# Side-chain swaps in a minibinder against a DUF4188 domain-containing protein

The starting design was a 71-residue minibinder that laid a short strand and two helices against its target, a DUF4188 domain-containing protein.

Target sequence: MRNSARVEGDFVVFLIGMRINRLRAVRTWVGVIRAMVPMIKELRTDPAHGLLGVENFFNGRTTLMVQYWRSTEHLLAYAHDREASHWPAWKRFYREAFRSEAVGVWHETYSVSEYETVYVNMPPFGLGRAGELVPTRELGDDSARRLKASH

Starting binder: MDDDDDDFYIFSMDDDEDEFDFVSFFFYRLKNLLREEIDDGDDDDEDRELFRELRELFEELVEEFEELLEQ

The two are predicted to dock like this:
Amino acid sequence: MRNSARVEGDFVVFLIGMRINRLRAVRTWVGVIRAMVPMIKELRTDPAHGLLGVENFFNGRTTLMVQYWRSTEHLLAYAHDREASHWPAWKRFYREAFRSEAVGVWHETYSVSEYETVYVNMPPFGLGRAGELVPTRELGDDSARRLKASH
Amino acid sequence: MDDDDDDFYIFSMDDDEDEFDFVSFFFYRLKNLLREEIDDGDDDDEDRELFRELRELFEELVEEFEELLEQ
Repeated sequence: MRNSARVEGDFVVFLIGMRINRLRAVRTWVGVIRAMVPMIKELRTDPAHGLLGVENFFNGRTTLMVQYWRSTEHLLAYAHDREASHWPAWKRFYREAFRSEAVGVWHETYSVSEYETVYVNMPPFGLGRAGELVPTRELGDDSARRLKASH
Repeated sequence: MDDDDDDFYIFSMDDDEDEFDFVSFFFYRLKNLLREEIDDGDDDDEDRELFRELRELFEELVEEFEELLEQ
């Protein structure tokens, strides 16, 4: 019924996405999508040490991927390994998309020490899938209590 | 207008078929948004060529995706 996520210790939320700014630039944005396909598969089939979970979304012409990481160290180690990868086509399309403004890309990184969640009639999702899902009453009756308890 | 704000699509990506569904659905939504921007009564040769190119690029994407499944 009402469930909440429990994660031991601090964790990191990494948001990354793209927006198709110019729909007529089909070669450019298809190229970016083509570069993302193997990256998504790698995260799913060979998850890096410290990757806790991933959720994928889009709305209209914008995508969002939410990644949950054990720590910033794990995220940065994965990012460093990715920079050593042999994906030069992705780097070129990424650079061309920025220059043409046809595709926007963005990311945000948050180190989390306090959190609270509520899932009502949801399957395992978000932090609840990345961590442990428990009845909300075990963590507190309101958001303020759950935030403090998560320390 | 409604297209940009309609629905938030959430995809569970448990396997390769789920990822293909995500990419395919996103691609088809983008194609439809492009068609709406250009107008359905389009007689412009550049617009027709644009959709031919898009179809060819999608076919290439599918081929690359299938190759990745074999790795």

No binder was made or assayed; all structures and outcomes were computed.

The binder's strand paired with a target strand through backbone hydrogen bonds, from Tyr9 to target Phe58 and from Phe11 to target Asn56. The first helix gathered aromatic side chains around target Phe58 and Ile33, while the second covered target Val26, Trp29 and Val30 with leucines. Around these nonpolar surfaces, acidic binder residues formed salt bridges with target Arg24, Arg27, Arg34, Lys41, Arg44 and Arg129.

Each candidate was built from, and compared with, the best design so far, called the incumbent. Swapped residues always belonged to the binder.

## 1. Positions 16, 65 and 68

Swapping Asp16 to Glu, Phe65 to Tyr and Leu68 to Trp made predicted affinity much lower. Asp16 had paired with target Lys41 and Arg44, Phe65 had covered target Val37, and Leu68's backbone had bonded to that lysine. The larger replacements may have crowded this helix, but no reliable pose emerged to show it.

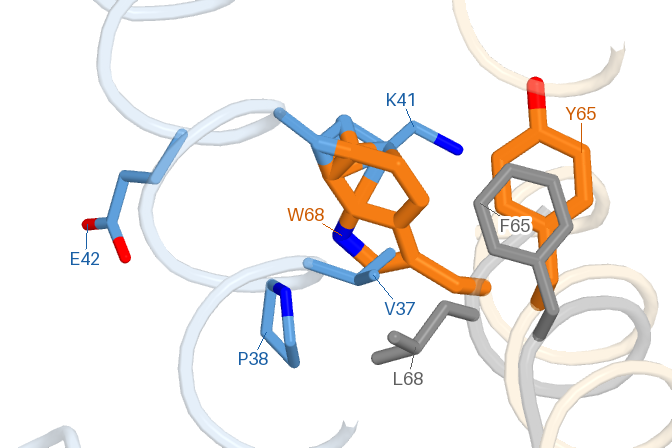
Leu68 to Trp and Phe65 to Tyr near target Val37 and Lys41, with old side chains gray, new ones orange and target residues blue. The close-ups each come from a single predicted structure, whose polar contacts are dashed; a bond that most other predictions lack is treated as absent in the text.

## 2. Positions 22, 30 and 57

With Phe22 to Leu, Leu30 to Tyr and Leu57 to Met, the modelled interface deteriorated sharply. The original residues had rested against target Phe58, Trp29 and Val26, respectively, among others. The binder's placement became uncertain, suggesting that shape mattered here as well as hydrophobicity.

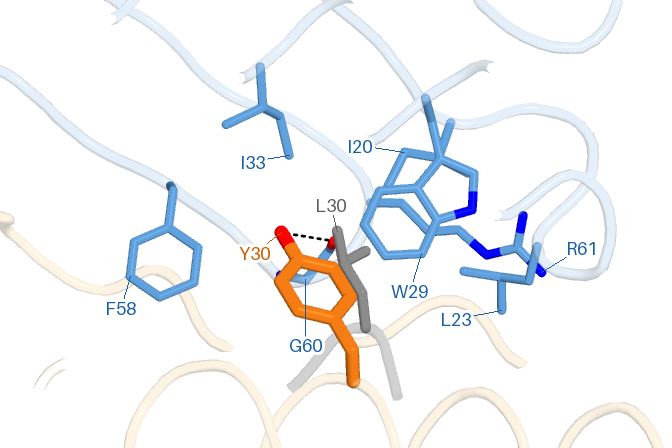
Leu30 to Tyr among target Ile20, Trp29 and Arg61.

## 3. Positions 8 and 16

Phe8 to Trp and Asp16 to Pro lowered predicted affinity. Tryptophan kept the contacts with target Phe57 and Asn59 and added Phe58. Proline lay against target Arg44 but could not replace the salt bridges to it and Lys41, a loss that may have outweighed any gain.

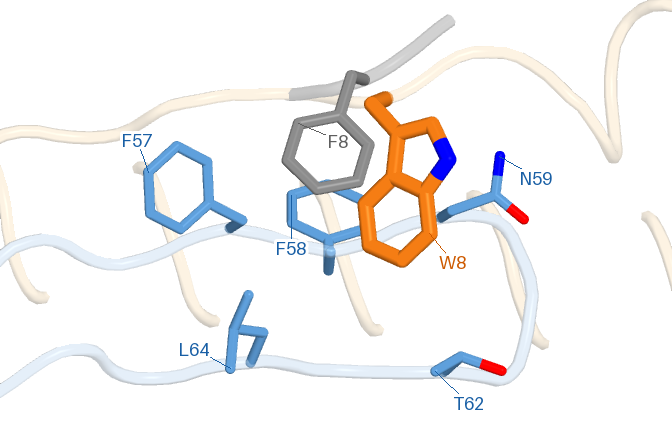
Phe8 to Trp beside target Phe57, Phe58 and Asn59.

## 4. Positions 22, 29 and 33

The candidate carrying Phe22 to Asp, Arg29 to Leu and Leu33 to Val was much less likely to bind, by the model, and had no dependable pose. Phe22 and Arg29 had flanked target Phe58, and Leu33 had met target Gly60. Burying a carboxylate beside an aromatic ring was one plausible cost.

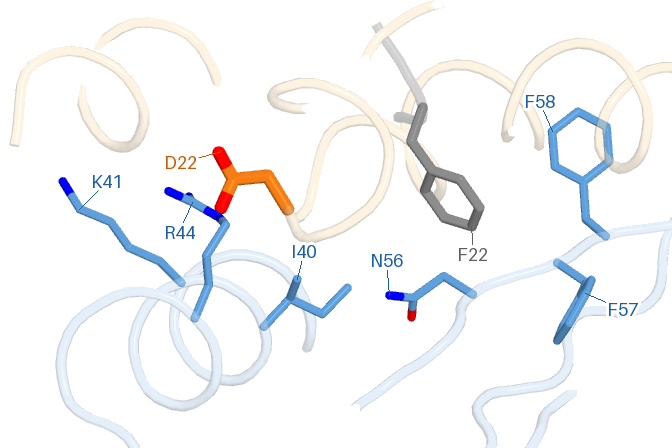
Phe22 to Asp, laid onto the incumbent's pose, near target Asn56 and Phe58.

## 5. Positions 10, 23 and 68

With Ile10 to Tyr, Val23 to Leu and Leu68 to Ser, the modelled interface improved, and this candidate became the incumbent. Tyrosine preserved contact with target Phe57 and Phe125 while adding a hydrogen bond to Glu55, as suits a ring with a polar tip. Leu23 still covered target Val37, and Ser68 supplemented the backbone bond to target Lys41 with another hydrogen bond. The new bonds may have helped, although no swap was tested alone.

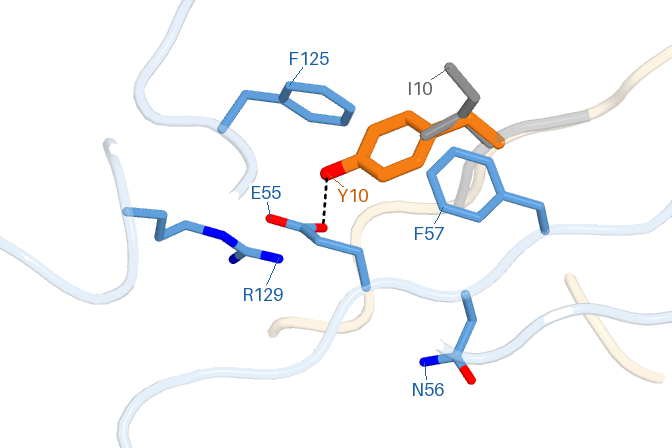
Ile10 to Tyr beside target Glu55, Phe57 and Phe125.

## 6. Positions 22, 53 and 65

Phe22 to Lys, Glu53 to Leu and Phe65 to Gln gave far lower predicted affinity and no trustworthy placement. The swaps removed a ring from target Phe58, a charge partner from target Arg27 and a marginal contact from target Val37. Lysine probably suited the aromatic patch poorly, as aspartate may have.

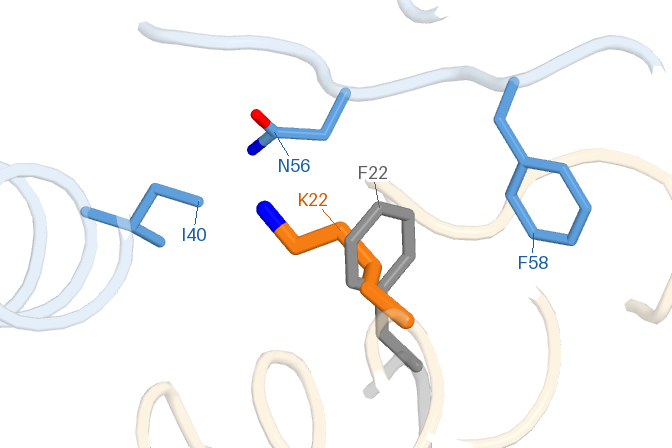
Phe22 to Lys, superimposed on the incumbent's pose, near target Ile40, Asn56 and Phe58.

## 7. Positions 26 and 30

After Phe26 to Leu and Leu30 to Trp, the modelled interface deteriorated severely. Phe26 had contacted target Ile33, Phe58 and Thr63, and Leu30 had nestled among target Ile20, Trp29 and Arg61. Shrinking one and enlarging the other may have spoiled a close fit, though the new geometry was unresolved.

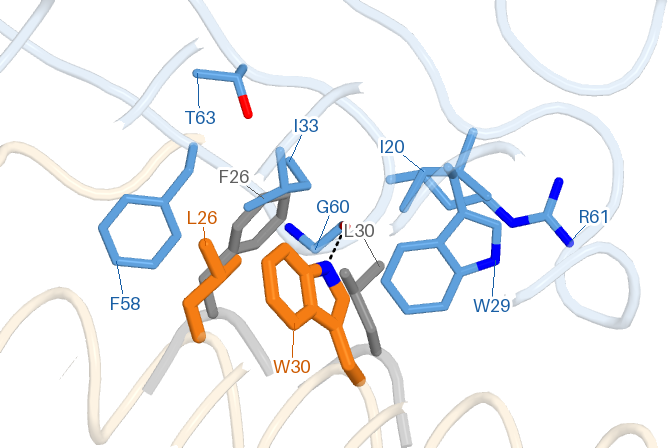
Leu30 to Trp and Phe26 to Leu near target Trp29, Ile33 and Phe58.

## 8. Positions 9, 34 and 57

Tyr9 to Met, Leu34 to Ile and Leu57 to Tyr made binding much less likely, by the model. Tyr9 had lain against target Phe58, Leu34 against target Leu23 and Arg24, and Leu57 against target Val26, Arg27 and Val30. Without a credible pose, the effects of ring loss, altered branching and added bulk could not be separated.

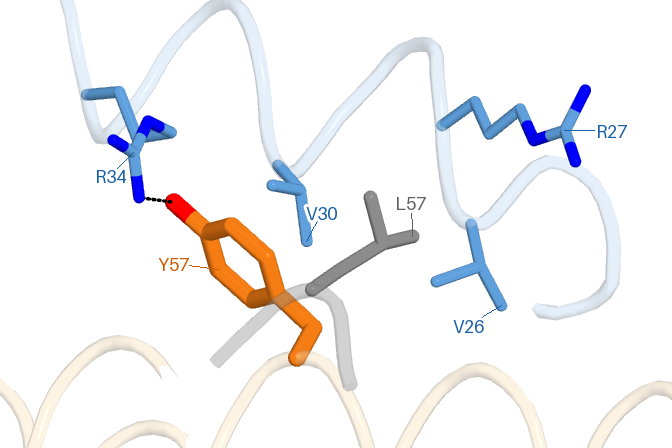
Leu57 to Tyr beside target Val26, Arg27 and Val30.

## 9. Positions 16 and 53

Changing Asp16 to Ala and Glu53 to Gly lowered predicted affinity greatly and left the docking uncertain. Both swaps deleted carboxylates, which had paired with target Arg44 and Arg27, respectively. Glycine may also have loosened the binder's second helix.

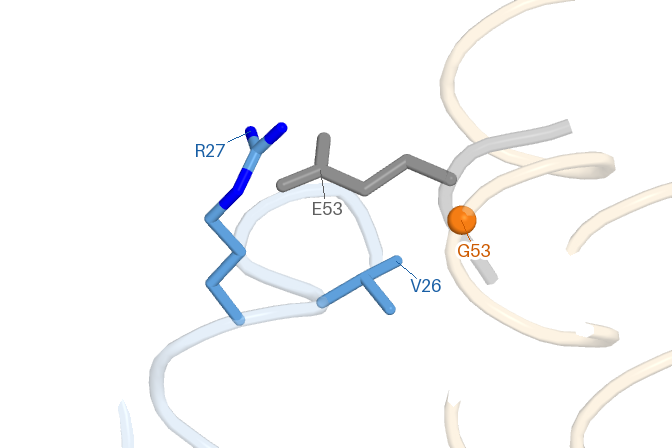
Glu53 to Gly opposite target Val26 and Arg27.

## 10. Positions 7 and 8

With Asp7 to Arg and Phe8 to Trp, predicted affinity was higher, and both swaps passed into the incumbent. Phe8 had only grazed the target strand, whereas the broader indole lay against target Phe57, Phe58, Asn59 and Leu64. Arg7 made only glancing contacts in place of a backbone bond to target Asn59. Tryptophan seemed the likelier contributor, though it was not isolated; unlike in candidate 3, binder Asp16 was retained, and it regained its bridge to target Lys41.

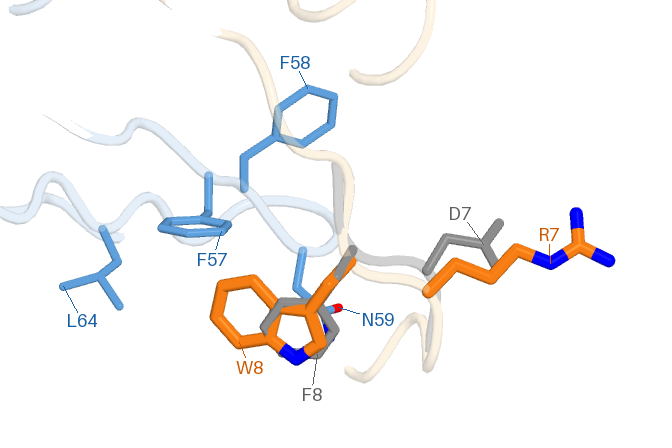
Phe8 to Trp and Asp7 to Arg near target Phe57, Asn59 and Leu64.

## 11. Positions 10, 12 and 14

Tyr10 to Phe, Ser12 to Met and Asp14 to Glu caused the modelled interface to deteriorate. Phenylalanine kept the ring contacts but lost hydrogen bonds to target Glu55 and Arg129, and Glu14 did not maintain the salt bridge to that arginine. Met12 leaned against it instead, apparently too little compensation.

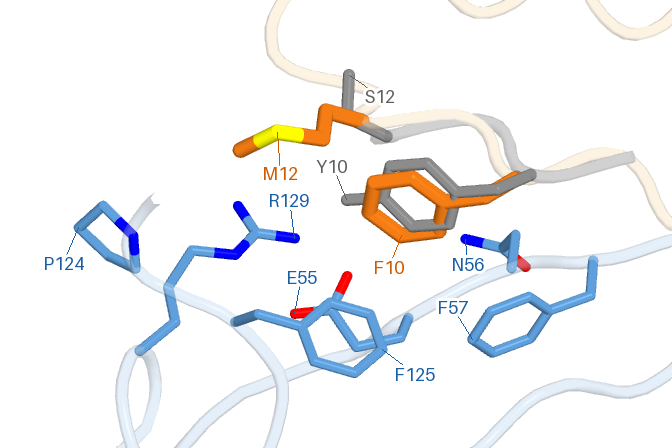
Tyr10 to Phe and Ser12 to Met near target Glu55, Phe125 and Arg129.

## 12. Positions 3, 34 and 38

Combining Asp3 to Leu, Leu34 to Val and Ile38 to Tyr left the candidate far less likely to bind, by the model. Asp3 had made no lasting contact, whereas Leu34 and Ile38 had both met target Arg24. Disturbed packing there seemed the likelier cause, but the complex could not be modelled reliably.

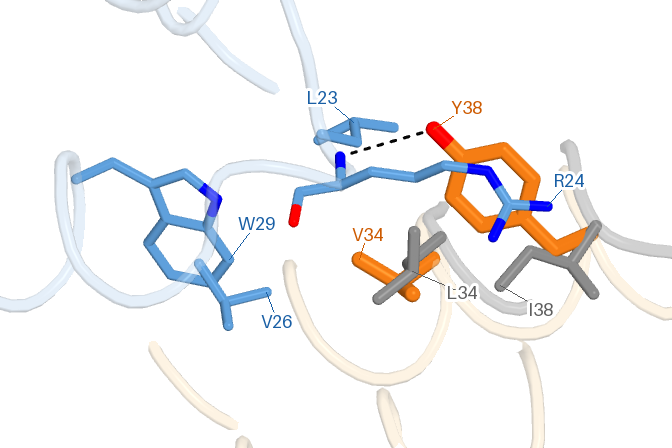
Leu34 to Val and Ile38 to Tyr beside target Leu23 and Arg24.

## 13. Positions 19 and 25

Glu19 to Ile with Phe25 to Gly brought much lower predicted affinity. Isoleucine retained contact with target Ile40 but forfeited the salt bridge to Arg44, and glycine scarcely reached target Phe58. Either loss, or a more flexible helix, could have been responsible.

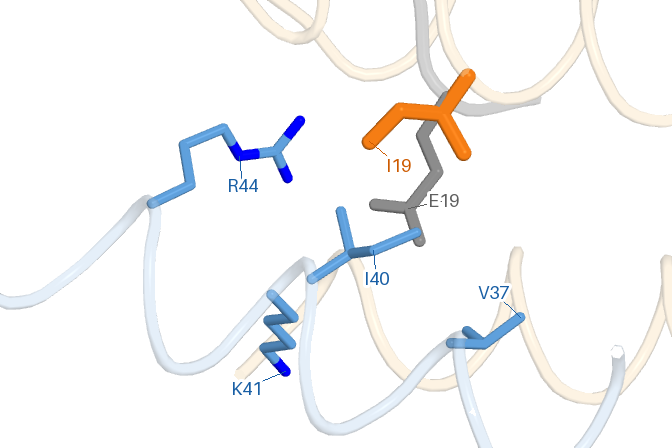
Glu19 to Ile near target Ile40 and Arg44.

## 14. Positions 16 and 19

On swapping Asp16 to Asn and Glu19 to Ala, the modelled interface deteriorated greatly. Asparagine offered a hydrogen bond to target Arg44 in place of salt bridges to it and Lys41, while alanine lost hold of target Ile40 and Arg44. This basic patch appeared to need negatively charged partners.

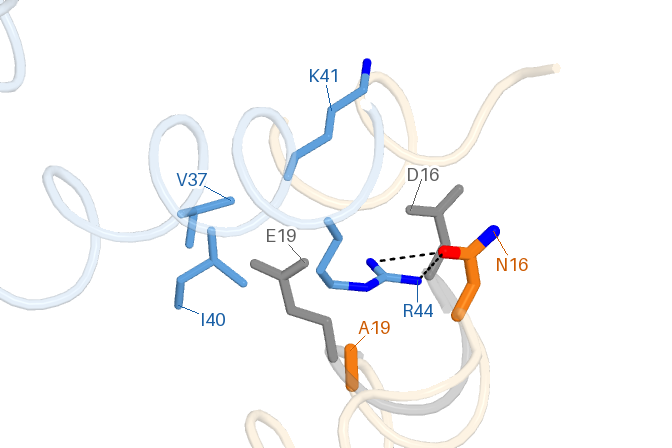
Asp16 to Asn and Glu19 to Ala opposite target Ile40, Lys41 and Arg44.

## 15. Positions 7, 37 and 54

Arg7 to Lys, Glu37 to Met and Leu54 to Gln sharply lowered predicted affinity. Lys7 gained a backbone bond to target Asn59, and Met37 settled against target Leu23 and Arg24, although binder Ile38 lost that arginine. Gln54 still met target Val26 and Trp29, so the contacts gave no clear explanation; a polar amide on that nonpolar surface may have been costly.

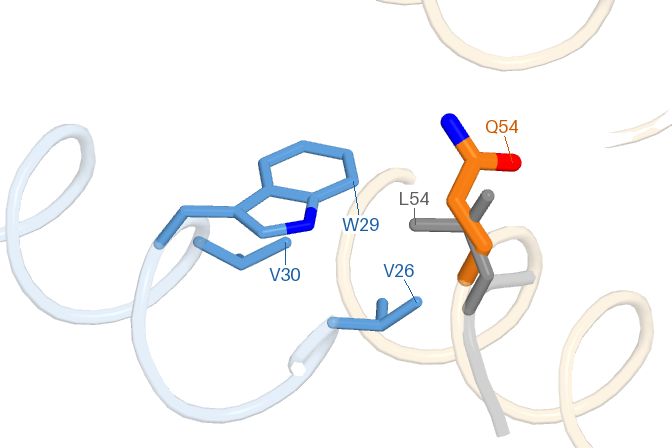
Leu54 to Gln beside target Val26, Trp29 and Val30.

## 16. Positions 13 and 41

With Met13 to Gly and Gly41 to Glu, binding became much less likely, by the model. Gly13 made a backbone bond to target Arg44 and Glu41 a salt bridge to target Arg24, but methionine's contact with target Asn56 vanished. Lost packing or a looser loop may have outweighed the new bonds.

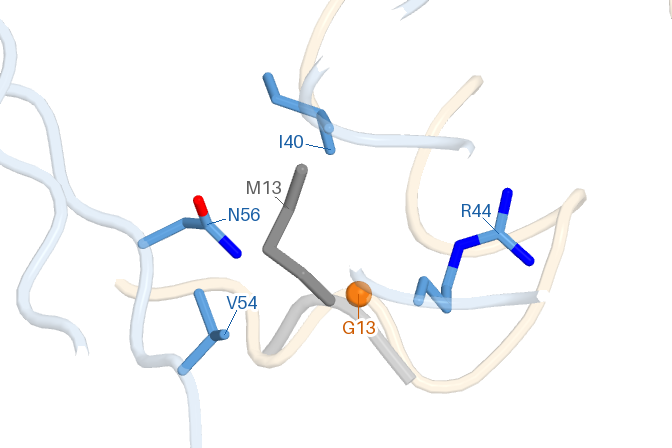
Met13 to Gly near target Ile40, Arg44 and Asn56.

## 17. Positions 9 and 29

Tyr9 to His and Arg29 to Met produced a severe deterioration of the modelled interface, leaving no convincing pose. Both original side chains had touched target Phe58. A smaller, more polar ring and a shorter, uncharged chain may have enclosed it less well.

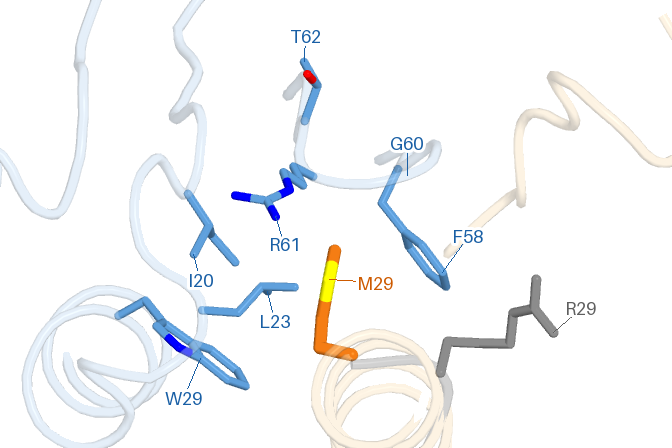
Arg29 to Met near target Phe58, Gly60 and Arg61.

## 18. Positions 13 and 25

When Met13 to Gly accompanied Phe25 to Gly, predicted affinity was far lower. Their packing against target Asn56 and Phe58 largely disappeared, and binder Asp14 lost its bridge to target Arg129. Together with candidates 13 and 16, this suggested that glycine offered too little bulk or rigidity at these positions.

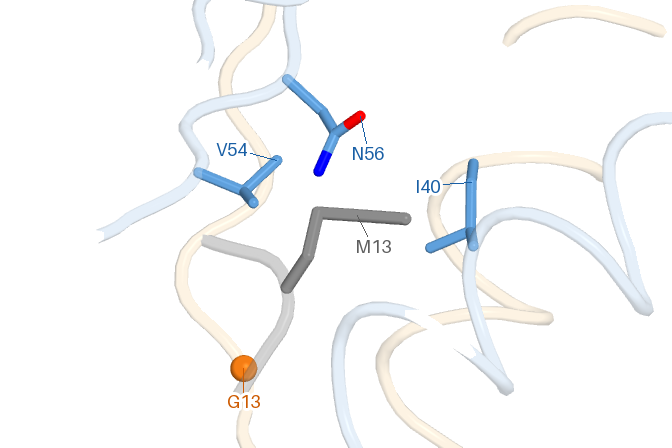
Met13 to Gly beside target Ile40, Val54 and Asn56.

## 19. Positions 6 and 12

Asp6 to Asn and Ser12 to Pro left predicted affinity essentially unchanged, and the incumbent stayed. Asn6 turned a faint contact with target Asn59 into a backbone bond. Pro12 lost a slight contact with target Arg129, as binder Tyr10 lost its bond there. These changes were perhaps minor or offsetting.

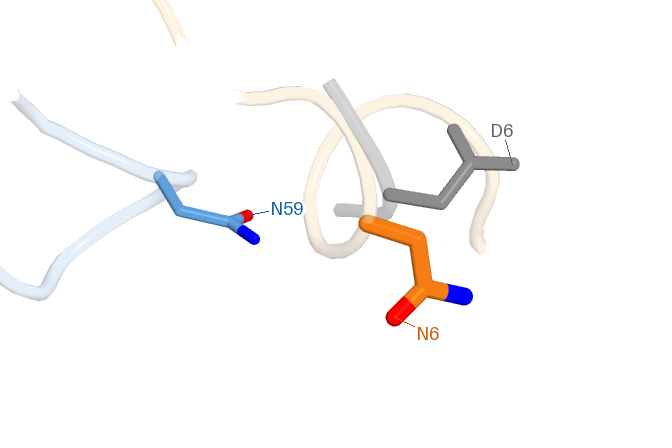
Asp6 to Asn beside target Asn59.

## The resulting design and the target's preferences

The best design was candidate 10, which carried Asp7 to Arg, Phe8 to Trp, Ile10 to Tyr, Val23 to Leu and Leu68 to Ser. Its interface was confidently modelled, and its predicted affinity was far higher than that of the starting design.

Final binder: MDDDDDRWYYFSMDDDEDEFDFLSFFFYRLKNLLREEIDDGDDDDEDRELFRELRELFEELVEEFEESLEQ

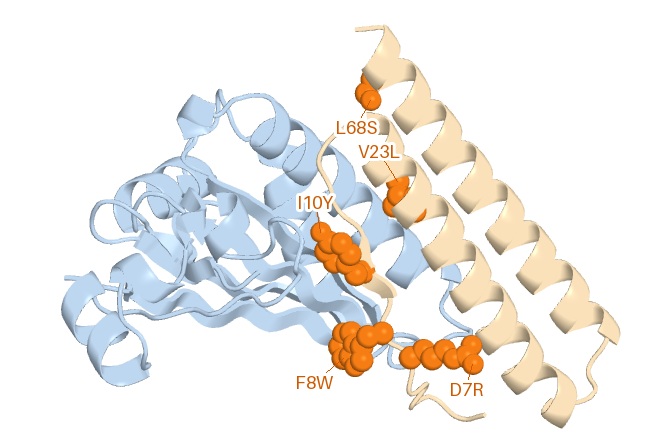
The final complex, with the target pale blue, the binder pale orange and side chains that differ from the start as orange spheres.

Because swaps always came in groups, preferences at single positions remained inferences. The predictions favored an aromatic stretch paired with the target strand: tryptophan at binder position 8, Tyr9 and Phe11 against target Phe58, and tyrosine at position 10 to bond with target Glu55 and Arg129. They also favored keeping binder Met13, phenylalanines at 22, 25 and 26 around target Phe58, and leucines at 30, 34, 54 and 57 over the surface around target Trp29. At the rim, they favored acids at binder positions 14, 16, 19 and 53, facing target Arg129, Lys41, Arg44 and Arg27.

The predictions disfavored candidates that neutralized those acids, put charged or polar groups on the nonpolar surfaces, reshaped the closely fitted leucines, or replaced packing side chains with glycine.